# Shaping a Minibinder to the Outer Membrane Lipoprotein Blc

The surface that the binder covers on Blc, an outer membrane lipoprotein from Azohydromonas, has two characters. A stretch of loops and short helix displays hydrophobic side chains, while neighboring loops offer threonine, histidine and lysine. A 65-residue minibinder lies across both, using its N-terminal loop and two helices.

Target sequence: MATAVPLAVAHFRVARQAPVATAPLLDLRRYAGRWFEIARLPLTTERECDSDVTATYTLLGRDRLRIVNSCYTRDGVLEEVRGVARPTGSDGAKLEVCFMPKALRWLPGSWAPYWVLHVDPDYGAAVVGTPDRKHLWLLSRSPFMDDSQLQRLLLHARAQGFDTTQLMRTPQGVHRS

Starting binder sequence: VKFDDDNSVFSNEELIKYVITYLIINDGIKKASDSGDEELKEILEDLLNKMSEQFSEKMLDRAIR

Folding the sequences together gives this model.
Amino acid sequence: MATAVPLAVAHFRVARQAPVATAPLLDLRRYAGRWFEIARLPLTTERECDSDVTATYTLLGRDRLRIVNSCYTRDGVLEEVRGVARPTGSDGAKLEVCFMPKALRWLPGSWAPYWVLHVDPDYGAAVVGTPDRKHLWLLSRSPFMDDSQLQRLLLHARAQGFDTTQLMRTPQGVHRS
Amino acid sequence: VKFDDDNSVFSNEELIKYVITYLIINDGIKKASDSGDEELKEILEDLLNKMSEQFSEKMLDRAIR
């Protein structure tokens, strides 16, 4: 077996993780409204948002959401960005999002995956990630979440192979809105 | 060239650079295809895919701040 190590290396492949599973169904009407970001994985760039990160979704027709993402910077400046979300399949839990000017949304790379891994039955909390497992957000209708609730949501992400060791809590209730 | 969406996560300069780069690569793919250079075509298609993946990731990072 030792003499087969070079051949075994040629046949060894890094075991692929199963594809990320999502909620079996997402009701966009119930998913609409305001969500507070409770926690996230680190971003690849330095984050300008310091606190009070929210995403507000408004149903457009039956198959799109208008997005308004909001936060406060370290300097106390309110920042907003606008986009659109749309389903990529019949279950509605695999969305894609675009934050490009309308005229440029046809370009390759203008849409990024937004996959709802889990939503609570009452739509009070959700776990959102990307298929490459690089992005993860824990969302709640409430700006505050105790540790037991946080750990319950993280189980959904961990079940899908996300590494949550670098999870960052997002400060909420820092600025009056 | 200016874009009318004030809330873009990219500056006009960034958007113009991306559009120009896309057009150059896409034209190169078309020319490689027309000349039957399948190796160059594949290289340029891989470059376009990589570029679009990096762009969408950056967009998402900036949008979720």

All structures and binding outcomes here are computational predictions, not laboratory measurements. Each trial makes replacements in the template, the best design so far, and is compared with it.

## Trial 1: Positions 18 and 52

With isoleucine in place of Tyr18 and tyrosine in place of Ser52, the design ranks far lower. On the binder's first helix, Tyr18 rests against target Leu107 and hydrogen-bonds to the backbone of target Pro108. Isoleucine cannot make that bond and only grazes the leucine. On the second helix, Tyr52 keeps serine's contact with target Pro108 and adds Gly109. Losing Tyr18 is a plausible cause, although the paired replacements cannot be separated.

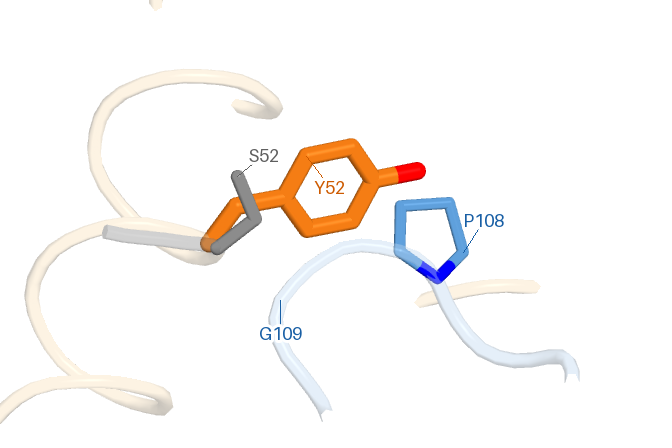
Tyrosine in place of Ser52 near target Pro108 and Gly109, with the old side chain gray, the new one orange and target residues blue. In every panel, a dashed line is a polar contact in that particular model; a bond that most other predictions lack is treated as absent in the text.

## Trial 2: Positions 3 and 15

Methionine in place of Phe3, together with tryptophan in place of Leu15, gives a poorer predicted binder. Phe3, in the N-terminal loop, covers target Pro101 and Leu104, whereas methionine finds no lasting contact. On the first helix, Trp15 retains leucine's contacts with target Met100 and Leu104 but loses Pro101. The binder's Tyr18 hydrogen bond also disappears. Thinner coverage of this hydrophobic patch may explain the decline.

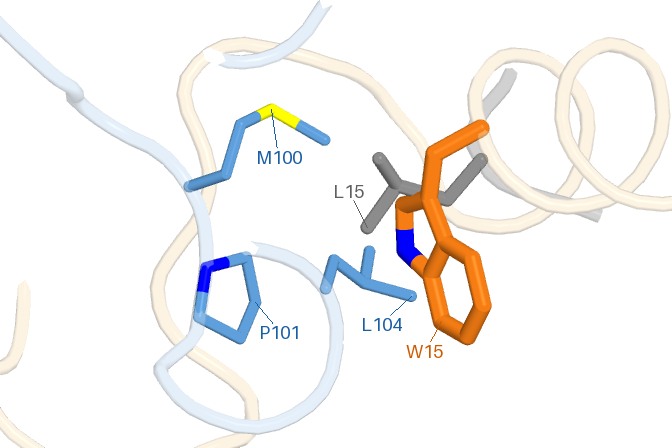
Tryptophan in place of Leu15, with target Met100, Pro101 and Leu104.

## Trial 3: Position 42

Lysine in place of Glu42 leaves the ranking about level. Neither side chain at this second-helix position stays in touch with the target, which probably explains why reversing the charge matters so little.

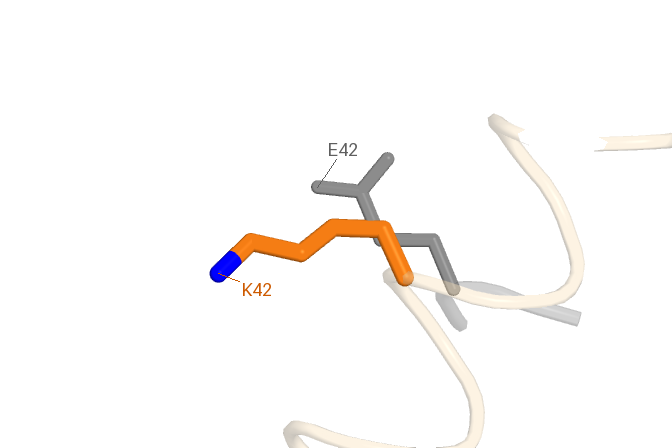
Lysine in place of Glu42, with no target residue close enough to draw.

## Trial 4: Positions 10 and 63

The calculation strongly disfavors methionine in place of Phe10 combined with histidine in place of Ala63. In the template, the loop residue Phe10 lies against target Met100. Ala63, near the end of the second helix, touches target Phe99 and hydrogen-bonds through its backbone to target Asn69. The variant cannot be placed reliably on the target, so its contacts offer no explanation.

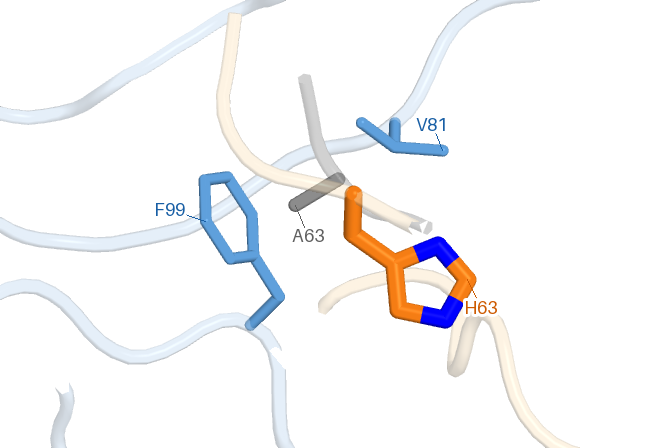
Histidine in place of Ala63, with target Val81 and Phe99.

## Trial 5: Positions 18 and 60

Alanine in place of Tyr18 and glutamine in place of Leu60 come out far behind in the prediction. Like isoleucine, alanine forfeits the hydrogen bond to target Pro108 and scarcely reaches Leu107. Leu60, on the second helix, nestles against target Ala112, His135 and Trp137. Glutamine gains a hydrogen bond to the backbone of target Pro113 but leaves the tryptophan, a natural partner for a nonpolar side chain. Either replacement could be costly, though both designs lacking Tyr18 fall steeply.

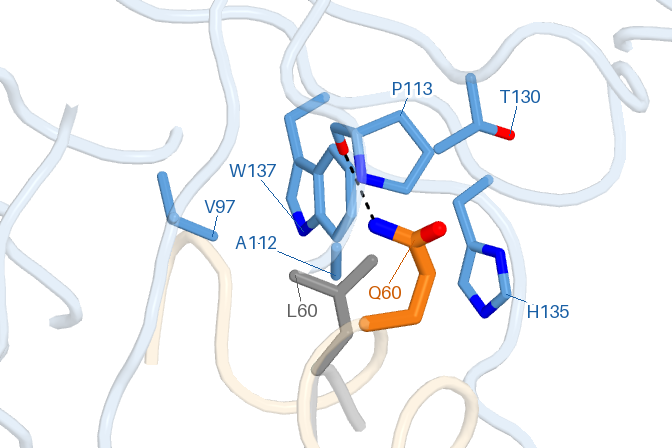
Glutamine in place of Leu60, with target Ala112, Pro113, Thr130, His135 and Trp137.

## Trial 6: Position 61

With glutamate in place of Asp61, the design ranks higher. Aspartate, on the second helix, hydrogen-bonds to target Thr44 and His135. Glutamate keeps both bonds, adds others to the Thr45 side chain and the backbone of both threonines, and touches target Leu43. Its extra methylene group apparently carries the carboxylate deeper among these hydrogen-bond donors. The gain comes despite the loss of a salt bridge between binder Arg65 and target Glu48. This design becomes the template.

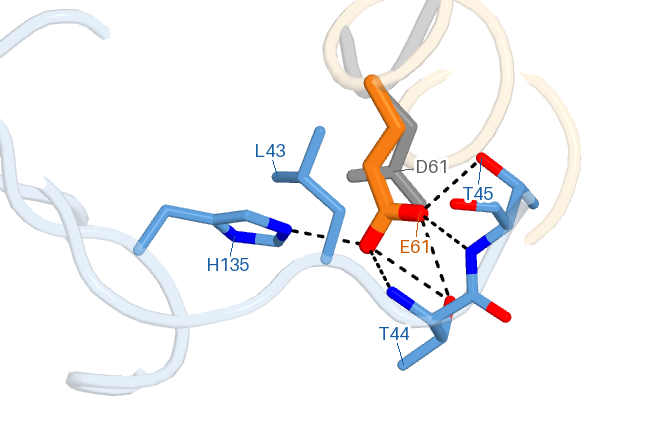
Glutamate in place of Asp61, with target Leu43, Thr44, Thr45 and His135.

## Trial 7: Positions 10 and 59

Leucine in place of Phe10, paired with phenylalanine in place of Met59, is markedly inferior by the score. Met59 extends from the second helix to target Cys98, Phe99, Met100, Ser110 and Trp111, a setting that may suit a flexible chain better than a rigid ring. However, no dependable binding arrangement is predicted in which to check this. Phe10, which touches target Met100, is also replaced in trial 4 with the same result, making it a suspect, though it is never tested alone.

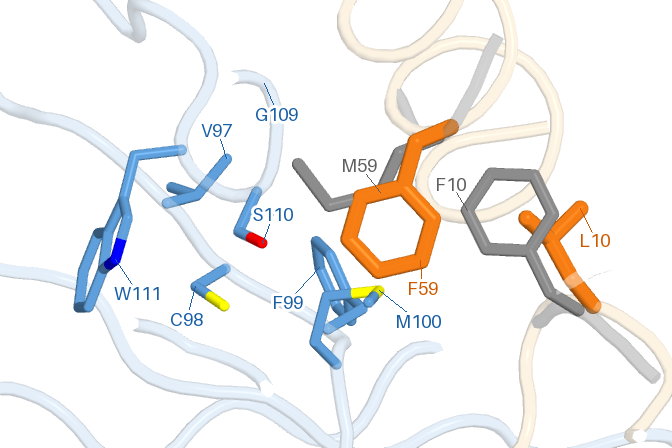
Phenylalanine in place of Met59 and leucine in place of Phe10, with target Cys98, Phe99, Met100, Ser110 and Trp111.

## Trial 8: Position 15

Tyrosine in place of Leu15 is disfavored by the calculation. The ring keeps leucine's contacts with target Met100, Pro101 and Leu104. Elsewhere, however, binder Tyr18 loses its hydrogen bond to target Pro108, and binder Ser52 loses touch with the same proline. The hydrogen bond also vanishes in the design containing Trp15, suggesting that a large aromatic here shifts the first helix.

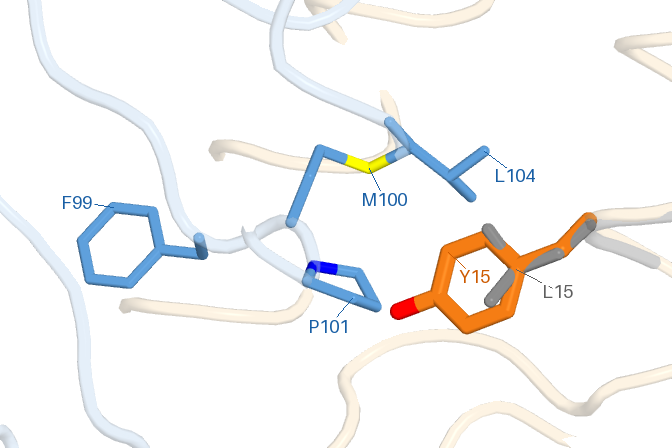
Tyrosine in place of Leu15, with target Phe99, Met100, Pro101 and Leu104.

## Trial 9: Position 61

The design with tyrosine in place of Glu61 comes out behind in the prediction. Tyrosine still touches target Leu43 and His135, but all of glutamate's hydrogen bonds are gone. Since glutamate also outranks aspartate, this site seems to favor a carboxylate on a sufficiently long chain.

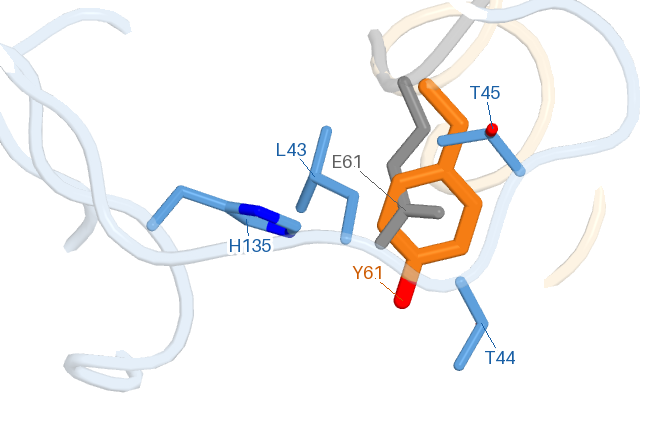
Tyrosine in place of Glu61, with target Leu43, Thr44, Thr45 and His135.

## Trial 10: Positions 7 and 60

Valine in place of both Asn7 and Leu60 yields a poorer predicted binder. The loop residue Asn7 brushes several target residues, while Val7 brushes only Phe99. Val60 meets target Ala112 and Trp137 just as leucine does. The shorter, branched side chain may fill that space less well and is less suited to a helix, but the contacts do not settle the cause.

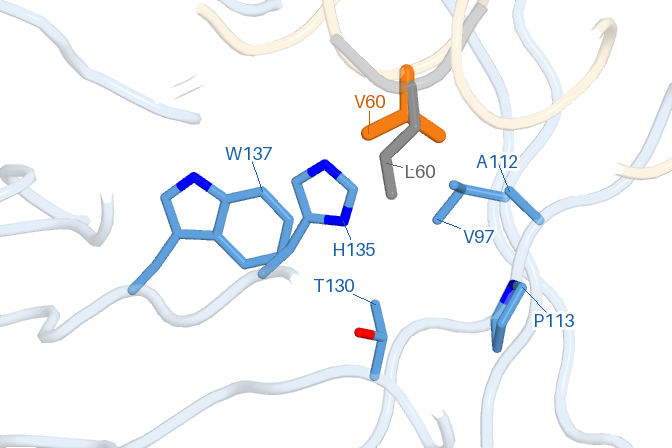
Valine in place of Leu60, with target Ala112, Pro113, His135 and Trp137.

## Trial 11: Position 57

Isoleucine in place of Glu57 is about equal by the score. This second-helix position loses its salt bridge to target Lys134 and most of its contact with target His135. The ion pair appears dispensable, as is common where water competes for both charges. The template keeps glutamate.

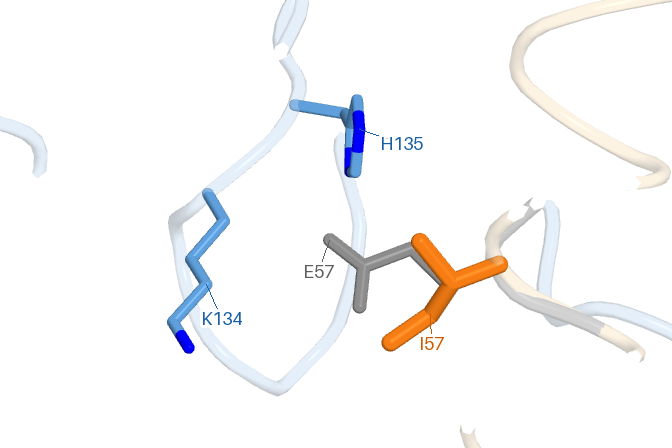
Isoleucine in place of Glu57, with target Lys134 and His135.

## Trial 12: Positions 22 and 52

With isoleucine in place of Tyr22 and alanine in place of Ser52, the prediction is essentially unchanged. Tyr22, on the first helix, spans target Trp106, Leu107 and Pro108, while isoleucine reaches only the proline. Ala52 touches that proline as serine does. Unless the two effects cancel, neither the ring nor the serine hydroxyl contributes much. Neither replacement is carried forward.

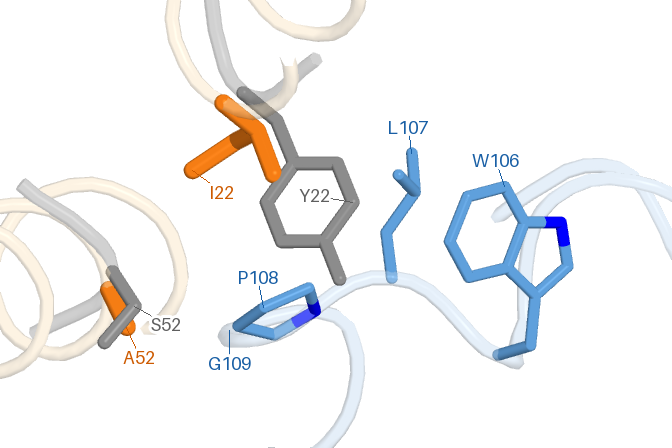
Isoleucine in place of Tyr22 and alanine in place of Ser52, with target Trp106, Leu107, Pro108 and Gly109.

## Trial 13: Positions 6 and 56

Glutamine in place of Asp6 and histidine in place of Ser56 rank far lower. Loop position 6 has no lasting target contact with either residue. Ser56, on the second helix, sits close enough to target Gly109 for their backbones to hydrogen-bond. Histidine touches target Gly109 and Ala112, but the bond is lost. Its bulk may hold the backbones apart, making it the likelier cause, though this trial does not isolate it.

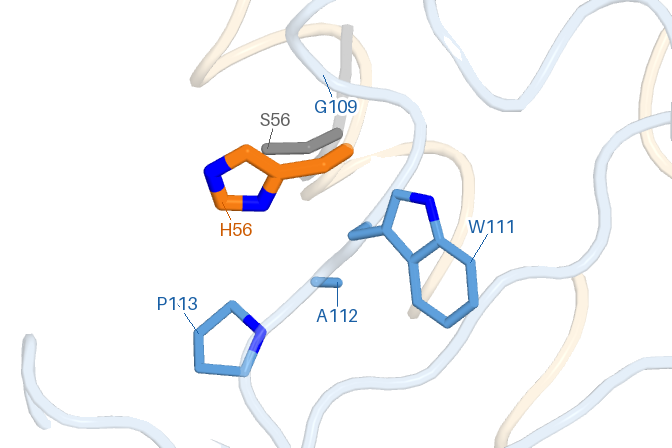
Histidine in place of Ser56, with target Gly109, Trp111, Ala112 and Pro113.

## Trial 14: Positions 8 and 55

Glycine in place of Ser8 and histidine in place of Phe55 come out ahead in the prediction. Gly8 gives up serine's faint contact with target Phe99, and His55, on the second helix, lies against target Met100 as phenylalanine does. Meanwhile, binder Asp5 gains contacts with target Pro101 and Lys102, including a hydrogen bond to the lysine's backbone. Glycine's flexibility may let the loop settle differently, but neither replacement can take the credit alone. Both enter the template.

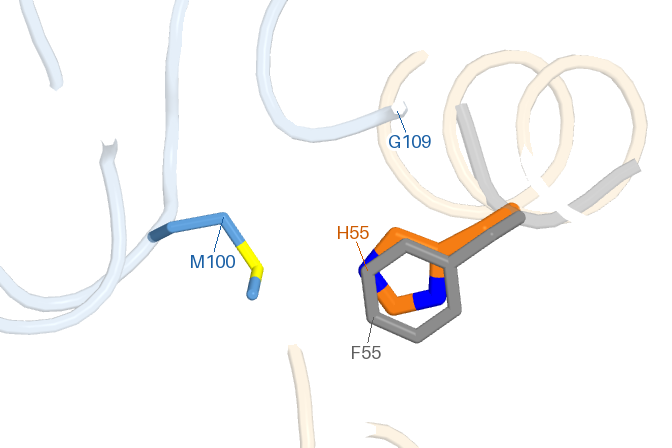
Histidine in place of Phe55, with target Met100 and Gly109.

## Trial 15: Positions 1 and 9

The calculation is nearly indifferent to leucine in place of Val1 with proline in place of Val9. Position 1 makes no lasting contact either way. In the loop, Pro9 keeps valine's contact with target Phe99 but loses Val81. Binder Asp5 also leaves target Pro101 and Lys102 without evident cost, which casts doubt on those contacts as the source of the previous gain. The template stands.

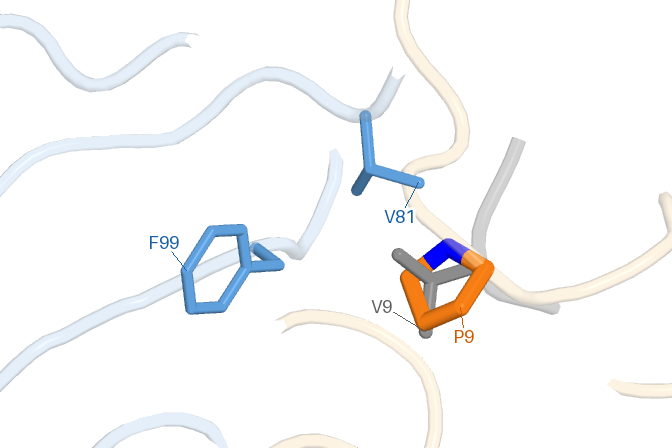
Proline in place of Val9, with target Val81 and Phe99.

## Trial 16: Position 63

Tyrosine in place of Ala63 is inferior by the score. It preserves the backbone hydrogen bond to target Asn69 and the contact with target Phe99, while binder Asp5 loses some contact with target Lys102. These small differences do not explain the result. Because the design containing His63 also falls behind, room for a ring may be limited.

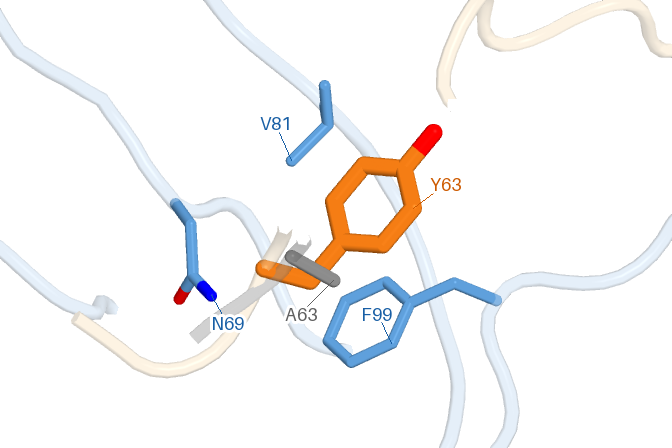
Tyrosine in place of Ala63, with target Asn69, Val81 and Phe99.

## What the Target Asks of a Binder

The best design comes from trial 14 and carries glycine in place of Ser8, histidine in place of Phe55 and glutamate in place of Asp61. It ranks above the starting binder, and its interface is predicted with confidence.

Final binder sequence: VKFDDDNGVFSNEELIKYVITYLIINDGIKKASDSGDEELKEILEDLLNKMSEQHSEKMLERAIR

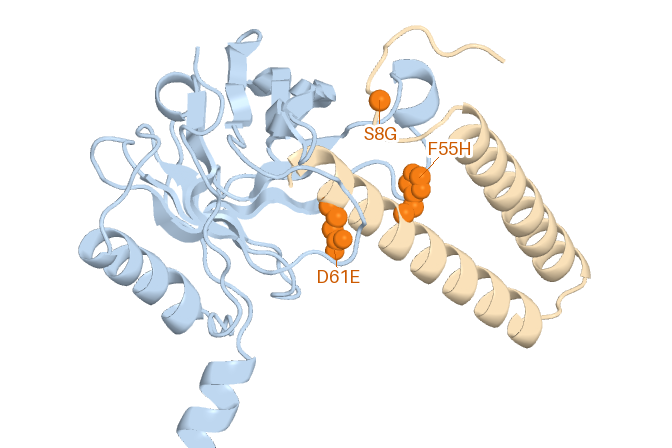
The final complex, with the target pale blue, the binder pale orange and side chains that differ from the start shown as orange spheres.

The predictions favor broad nonpolar coverage of the target from Cys98 to Pro108, supplied by binder Phe3, Phe10, Leu15, Tyr18 and Met59, with binder Leu60 against target Ala112 and Trp137. They also favor well-placed hydrogen bonds: Glu61 reaching target Thr44, Thr45 and His135, Tyr18 reaching the backbone of target Pro108, and a small residue at 56 letting the binder backbone meet target Gly109. Gly8 and His55 are favored as a pair. Binder positions 1, 9, 22, 42 and 57 appear more tolerant.

The clearest replacements to avoid, according to the predictions, are tyrosine at binder positions 15, 61 or 63 and the shorter aspartate at 61. Paired replacements also argue, less directly, against removing the rings at 10 and 18, putting bulk at 56 or 59, and making position 60 smaller or polar.